Biochemist: The target is a DUF4440 domain-containing protein from Actinomycetes, and the binder is a nanobody.

Target: MSDNTADTLLKELFDLEHRGWEAISSANADFYREMVTDDTVVVEHDGVGTGQDLVAEIEANDSPFVGFTLENPKLVRITDDSAVLTYRATAEVTGRDMVYRLYMTSVYARRDGAWRLLFHQQTPVSS

Starting design: QVQLQESGGGLVQPGGSLRLSCAASGFIFSLDEMSWVRQAPGEGREWVSSISPDGSEIYYADSVKGRFTIARDNVKNTLYLLMDSLKSDDTAVYYCARVSVRSRGLKISWGQGTQVTVSS

A model of the two together, with the target as the first chain:
Amino acid sequence: MSDNTADTLLKELFDLEHRGWEAISSANADFYREMVTDDTVVVEHDGVGTGQDLVAEIEANDSPFVGFTLENPKLVRITDDSAVLTYRATAEVTGRDMVYRLYMTSVYARRDGAWRLLFHQQTPVSS
Amino acid sequence: QVQLQESGGGLVQPGGSLRLSCAASGFIFSLDEMSWVRQAPGEGREWVSSISPDGSEIYYADSVKGRFTIARDNVKNTLYLLMDSLKSDDTAVYYCARVSVRSRGLKISWGQGTQVTVSS
């Protein structure tokens, strides 16, 4: 029933999220510097930070995710210019045999013709 | 604030055994991966072993496989490392590490370390 034109926003934002994971893997903090705004909120299981905190952590990160698979994306449209994206991530870090499994939430809004990340939270997958 | 307090280090002869403990507080222990990392004099830090939050996944560096056992007690918020068949190459300061899985990688918190010395 639904075709790709009906899911165009989902594909656009999931592709953008994927580029973010590629940026993390290459320690490209500039990608996120452009994506965050003054009101970006990042929630980790141990605290709440800003978009600037996220950028700083990417710049200083000695243990970035380098191998990853993103799957099962879902979109909740808020407006024509804002949406919630969720998906599952499987990721690896160089020098560790651990495989990290996470449910991810990103909230995007279009500002001045470009998508910006307003909210991000990750939840570890229960075993 | 994250607090990690290692204990159980000491002097032991080659072939001997030691059991390290790490008491943890200031975070939800059962939600985080825990690791042991060691640092020999004049060397960088070397990852030794990791254990997933629920204990279902356990990994070891090749240099310690079959000799070391990592374990965790999520009721007592304690991480353990049982070291058997110790060699002089195992001499190092051993650090307990809390590994916070974040959206862009890992954020690692460290204890102060406990000295393990293997000498004949």
């Amino acid at each position: 029933m639904s075709d790709n034109t009906a899911d165009t926003l989902l594909k656009e934002l999931f592709d953008l999220e994927h580029r973010g994971w590629e940026a993390i893997s290459s320690a490209n903090a500039d990608f996120y510097r452009e994506m965050v705004t003054d009101d970006t909120v990042v929630v980790e299981h141990d605290g709440v930070g800003t978009g600037q905190d996220l950028v700083a952590e990417i710049e200083a990160n000695d243990s970035p995710f380098v191998g990853f698979t993103l799957e099962n994306p879902k979109l909740v449209r808020i407006t024509d210019d804002s949406a919630v994206l969720t998906y599952r991530a499987t990721a690896e870090v160089t020098g560790r045999d651990m495989v990290y499994r996470l449910y991810m939430t990103s909230v995007y809004a279009r500002r001045d013709g470009a998508w910006r990340l307003l909210f991000h939270q990750q939840t570890p997958v229960s075993s | 604030q994250v607090q990690l307090q290692e204990s159980g280090g000491g002097l032991v002869q080659p072939g001997g055994s030691l059991r390290l403990s790490c008491a943890a507080s200031g975070f939800i222990f059962s939600l985080d991966e825990m690791s042991w990392v060691r640092q020999a004099p004049g060397e960088g830090r070397e990852w030794v072993s990791s254990i997933s939050p629920d204990g279902s996944e356990i990994y070891y560096a090749d240099s310690v496989k079959g000799r070391f056992t990592i374990a965790r007690d999520n009721v007592k918020n304690t991480l353990y490392l049982l070291m058997d068949s110790l060699k002089s190459d195992d001499t190092a300061v051993y650090y307990c590490a809390r590994v916070s899985v974040r959206s862009r990688g890992l954020k690692i918190s460290w204890g102060q370390g406990t000295q393990v010395t293997v000498s004949s």

How does the nanobody sit?

Structural biologist: Mainly through CDR3. Its Arg98, Arg102 and Arg104 pair with an acidic patch formed by target Asp46 and Glu57, while its Val101 and Leu106 rest against target Tyr100. In CDR1, Glu33 forms a salt bridge with target Arg96. Numbering runs sequentially along each chain and follows no antibody scheme. All structures and effects here are computed predictions, unconfirmed by experiment.

Biochemist: What does S100H do in CDR3?

Structural biologist: It is neutral in the calculation. Serine only grazes target His45 and Asp46, whereas histidine hydrogen-bonds to both. Binder Arg98 loses its salt bridge to that aspartate, however, which may cancel any benefit.

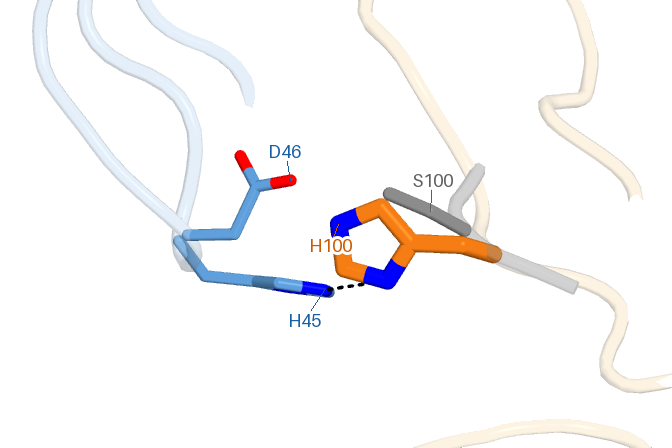
S100H beside target His45 and Asp46, with the old side chain gray, the new one orange and target residues blue. The close-ups each come from a single predicted structure, whose polar contacts are dashed; the text counts only contacts that most of the models share.

Biochemist: And S100T?

Structural biologist: No real change is predicted. Threonine leans on target His45, while binder Ser103 leaves target His120. The starting sequence remains the working design, on which each variant is built and judged.

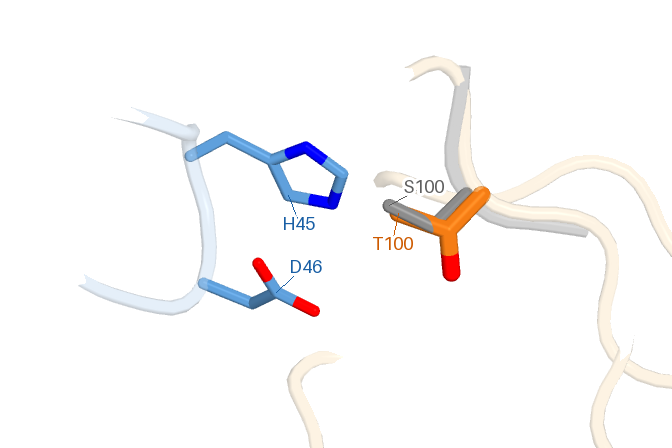
S100T with target His45 and Asp46.

Biochemist: How about D54Y+L106S?

Structural biologist: That is a large predicted loss. In CDR2, Asp54 hardly reaches target Ser127, and tyrosine finds no lasting partner. Binder Leu106 lies against target Ser63, Val93, Arg96 and Tyr100 and bonds to the Ser63 backbone; serine trades all this for contact with target Phe65. Losing the leucine seems the likelier cause, though this variant cannot separate the mutations.

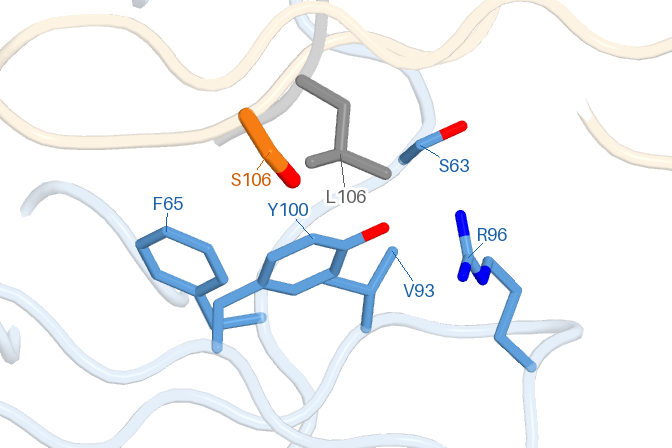
L106S among target Ser63, Phe65, Val93, Arg96 and Tyr100.

Biochemist: What happens with R104Y+L106W?

Structural biologist: The calculation disfavors it. Binder Tyr104 gives up arginine's salt bridge to target Glu57 and hydrogen-bonds to target Glu17, Ser106 and His120. The tryptophan covers target Ser63, Pro64, Phe65 and Val93. Meanwhile, target Arg96 loses its bonds to binder Glu33, Ser35 and Ser50, so the rings may win local contacts at that network's expense.

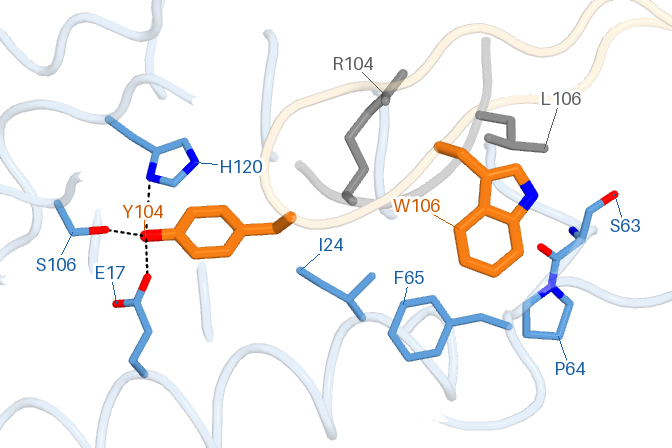
R104Y+L106W with target Glu17, Ser63, Phe65, Ser106 and His120.

Biochemist: What about E33T in CDR1?

Structural biologist: It is expected to hurt. Besides pairing with target Arg96, the glutamate touches target Met98 and hydrogen-bonds to target Tyr100. Threonine, shorter and uncharged, keeps none of this, and binder Ser35 also lets go of the arginine.

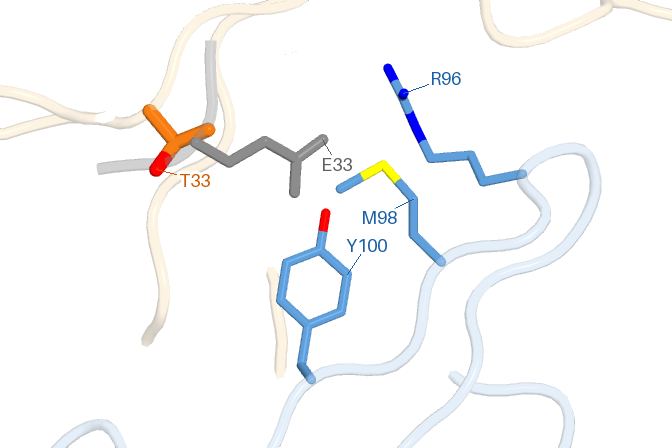
E33T facing target Arg96, Met98 and Tyr100.

Biochemist: And R104N?

Structural biologist: This is a predicted gain, and it enters the working design. Asparagine keeps contact with target Ile24 and Ile58, and replaces the salt bridge with hydrogen bonds to target Glu57 and Asn61. Its backbone also newly bonds to that of target Phe65. A compact polar residue may let the loop settle better than the long arginine does.

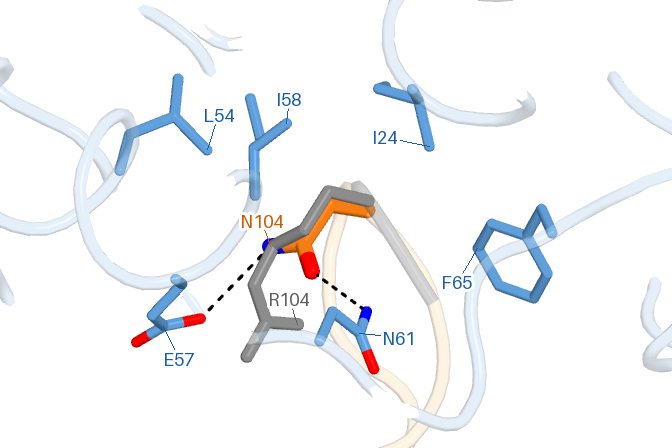
R104N with target Ile24, Glu57, Ile58, Asn61 and Phe65.

Biochemist: What does R102K do?

Structural biologist: The prediction stays about level, so binder Arg102 remains. Lysine preserves the salt bridges to target Asp46 and Glu57 and adds another to target Glu44, while hydrogen bonds around binder Asn104 rearrange. Either positive side chain appears to suit this acidic patch.

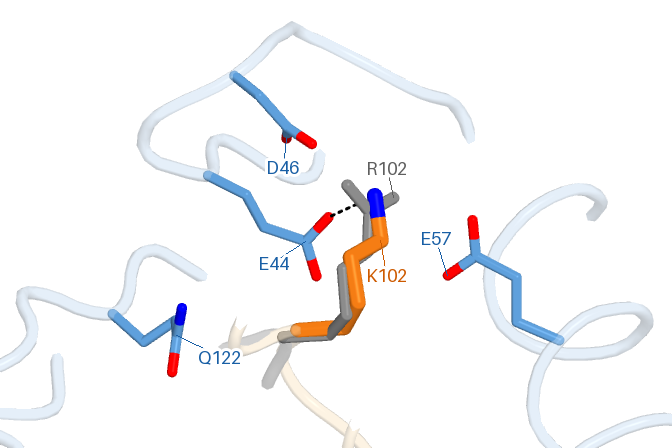
R102K near target Glu44, Asp46 and Glu57.

Biochemist: How does L106F+I108K fare?

Structural biologist: It is strongly disfavored by the calculation. Phenylalanine retains much of leucine's packing but exchanges target Arg96 for Phe65. Binder Ile108 only skims the surface; lysine there hydrogen-bonds to target Ser63 but brings a positive charge close to target Arg96. Repulsion, the ring's shape or both could be responsible.

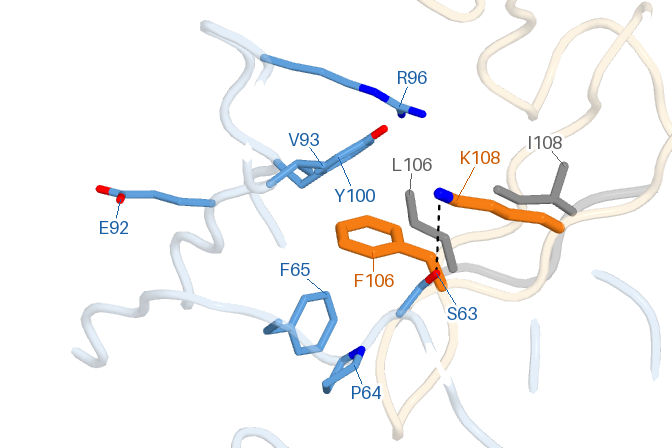
L106F+I108K with target Ser63, Phe65, Val93, Arg96 and Tyr100.

Biochemist: And L106S by itself?

Structural biologist: A large predicted loss, this time traceable to one mutation. Serine keeps the backbone bond to target Ser63 and still touches target Val93, but no longer rests on target Arg96 or Tyr100. An added hydrogen bond to Ser63 apparently cannot replace leucine's nonpolar bulk.

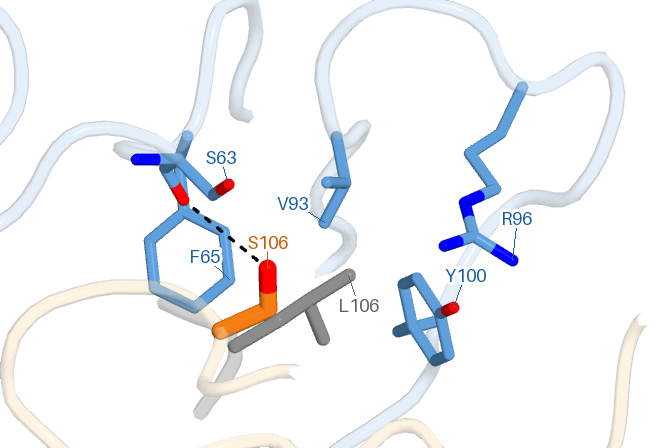
L106S beside target Ser63, Val93, Arg96 and Tyr100.

Biochemist: What about its neighbor, with G105D?

Structural biologist: That is expected to hurt badly. Glycine sits lightly beside target Asn61 and the stretch from Ser63 to Phe65. Aspartate presses against target Asn61 and the similarly charged Glu57, and binder Asn104 loses its side-chain hydrogen bonds to both. Charge repulsion and crowding are plausible causes.

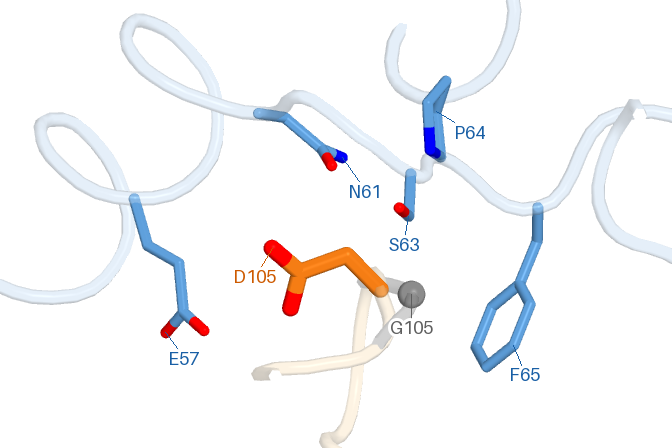
G105D with target Glu57, Asn61, Ser63, Pro64 and Phe65.

Biochemist: What comes of L106Y?

Structural biologist: It is disfavored by the calculation. Tyrosine still meets target Ser63 and Val93, but loses the backbone bond to Ser63 and the packing against target Arg96 and Tyr100. Taken with serine, this suggests that the site needs leucine's shape as well as some bulk.

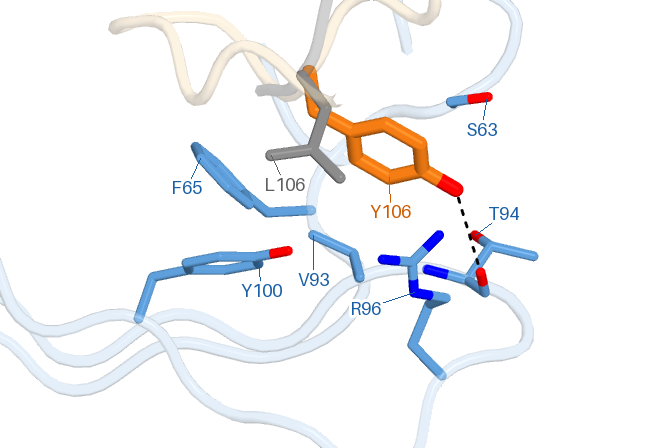
L106Y among target Ser63, Val93, Arg96 and Tyr100.

Biochemist: And N104S+I108F?

Structural biologist: The pair is predicted to make little difference and is not kept. Serine still hydrogen-bonds to target Glu57 and touches target Ile58, though it loses target Ile24 and the backbone bond to Phe65. Phenylalanine settles against target Arg96. Each mutation may be tolerated, or their effects may offset.

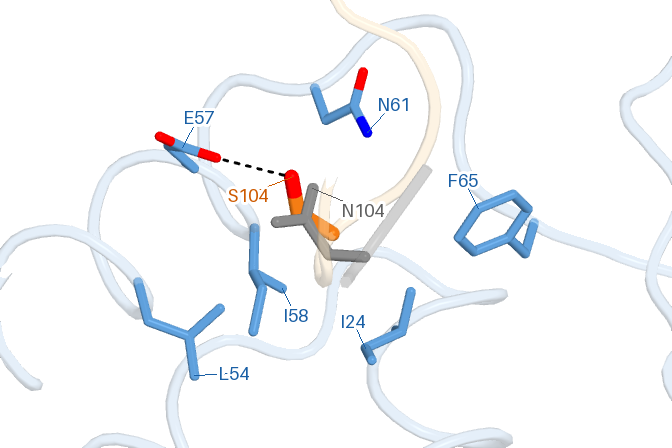
N104S with target Ile24, Glu57, Ile58, Asn61 and Phe65.

Biochemist: What does S56D do in CDR2?

Structural biologist: It comes out about even in the calculation, so serine stays. Its hydrogen bond to target Ser127, at the end of the chain, fades to a glancing contact with aspartate. That bond probably contributes little.

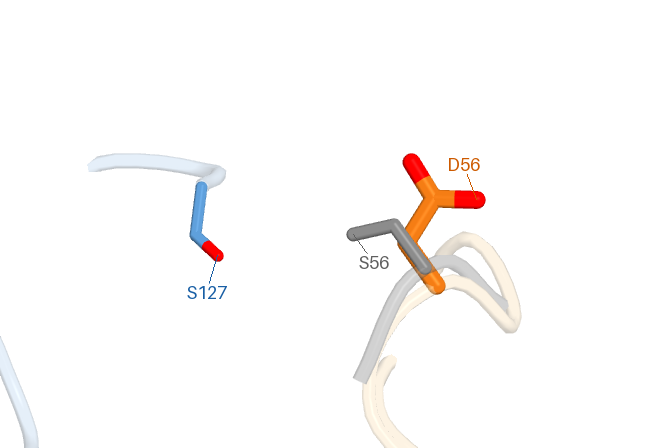
S56D beside target Ser127.

Biochemist: How about E33I?

Structural biologist: A loss is predicted. Isoleucine preserves packing against target Met98 and Tyr100, but can form neither the salt bridge to target Arg96 nor the hydrogen bond to the tyrosine. Since threonine also loses ground, glutamate's polar interactions seem to be what matters.

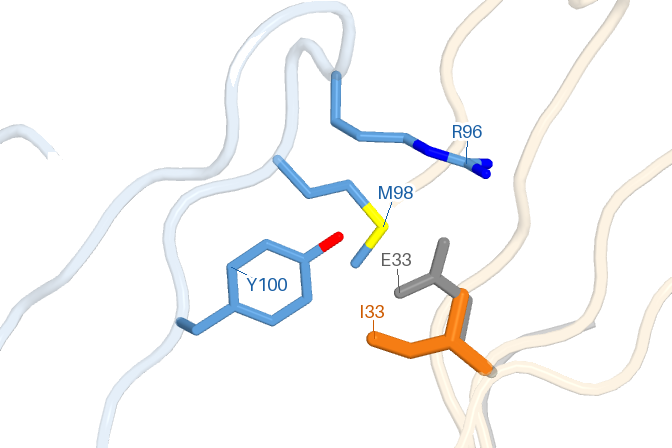
E33I facing target Arg96, Met98 and Tyr100.

Biochemist: What happens with Y59F+S103M?

Structural biologist: The calculation favors it, and both mutations join the working design. In CDR2, phenylalanine contacts target Asp97 and Met98 just as tyrosine does. In CDR3, methionine gives up serine's side-chain hydrogen bond to target Glu44 and reaches target Tyr32, Leu54 and His120. Filling that largely nonpolar pocket is a plausible explanation, although neither mutation is tested alone. Binder Asn104 loses its side-chain hydrogen bonds here, so those look dispensable.

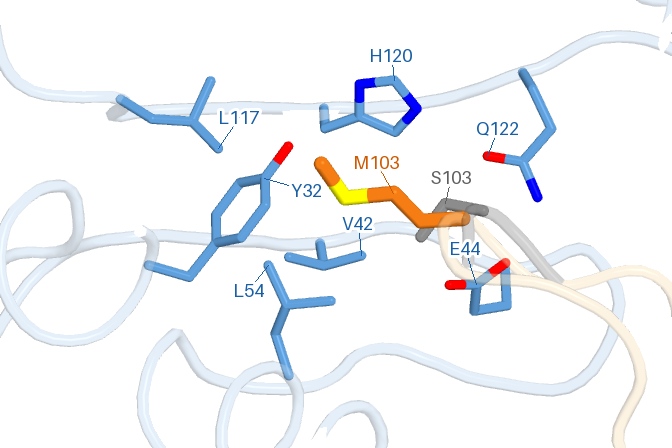
S103M with target Tyr32, Glu44, Leu54 and His120.

Biochemist: And F59W?

Structural biologist: It is expected to help and is kept. Tryptophan stays on target Met98 but leaves Asp97, so its own contacts do not explain the gain. Nearby, binder Trp47 gains packing against target Arg96 and Met98, and binder Ser50 also meets that methionine. The larger ring may help this face of the nanobody seat against the target loop.

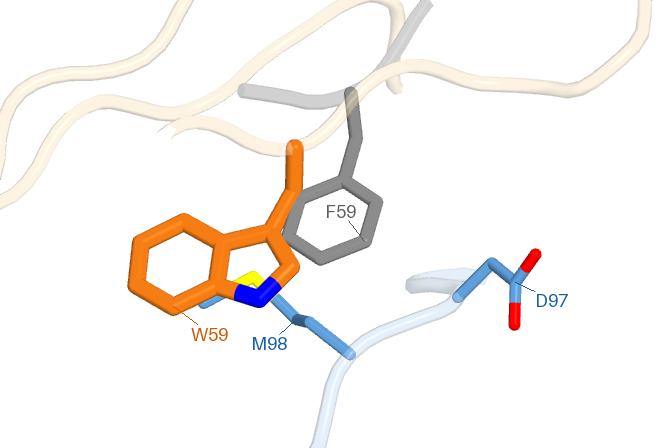
F59W beside target Asp97 and Met98.

Biochemist: Which design is best overall?

Structural biologist: The one carrying Y59W+S103M+R104N, a large predicted gain over the start, with a confidently modelled interface.

Final design: QVQLQESGGGLVQPGGSLRLSCAASGFIFSLDEMSWVRQAPGEGREWVSSISPDGSEIWYADSVKGRFTIARDNVKNTLYLLMDSLKSDDTAVYYCARVSVRMNGLKISWGQGTQVTVSS

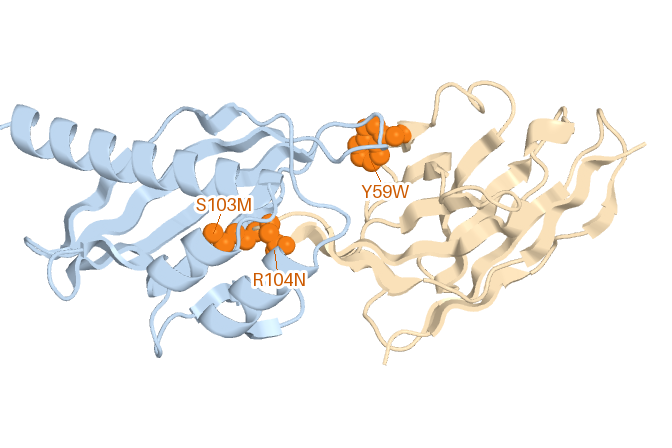
The final complex, with the target pale blue, the binder pale orange and side chains that differ from the start as orange spheres.

Biochemist: So what does this target want from a binder?

Structural biologist: The predictions favor a CDR3 that combines charge pairing with well-fitted packing. Binder Arg98 and a positive residue at 102 face the acidic patch around target Asp46. Binder Val101 lies on target Tyr100 and Leu102, and binder Met103 reaches target Tyr32, Leu54 and His120. The loop then does best with a compact polar residue at 104, glycine at 105 and leucine at 106. Outside CDR3, the predictions favor Glu33 holding target Arg96, supported by binder Ser35 and Ser50, and tryptophan at 59 against target Met98.

Binder positions 56 and 100 appear indifferent to the mutations tried. The calculation argues against removing the acid at 33, adding one at 105, or replacing Leu106 with serine or tyrosine. Other aromatic rings at 104 or 106 and a positive charge at 108 are also suspect, though that evidence comes only from paired mutations.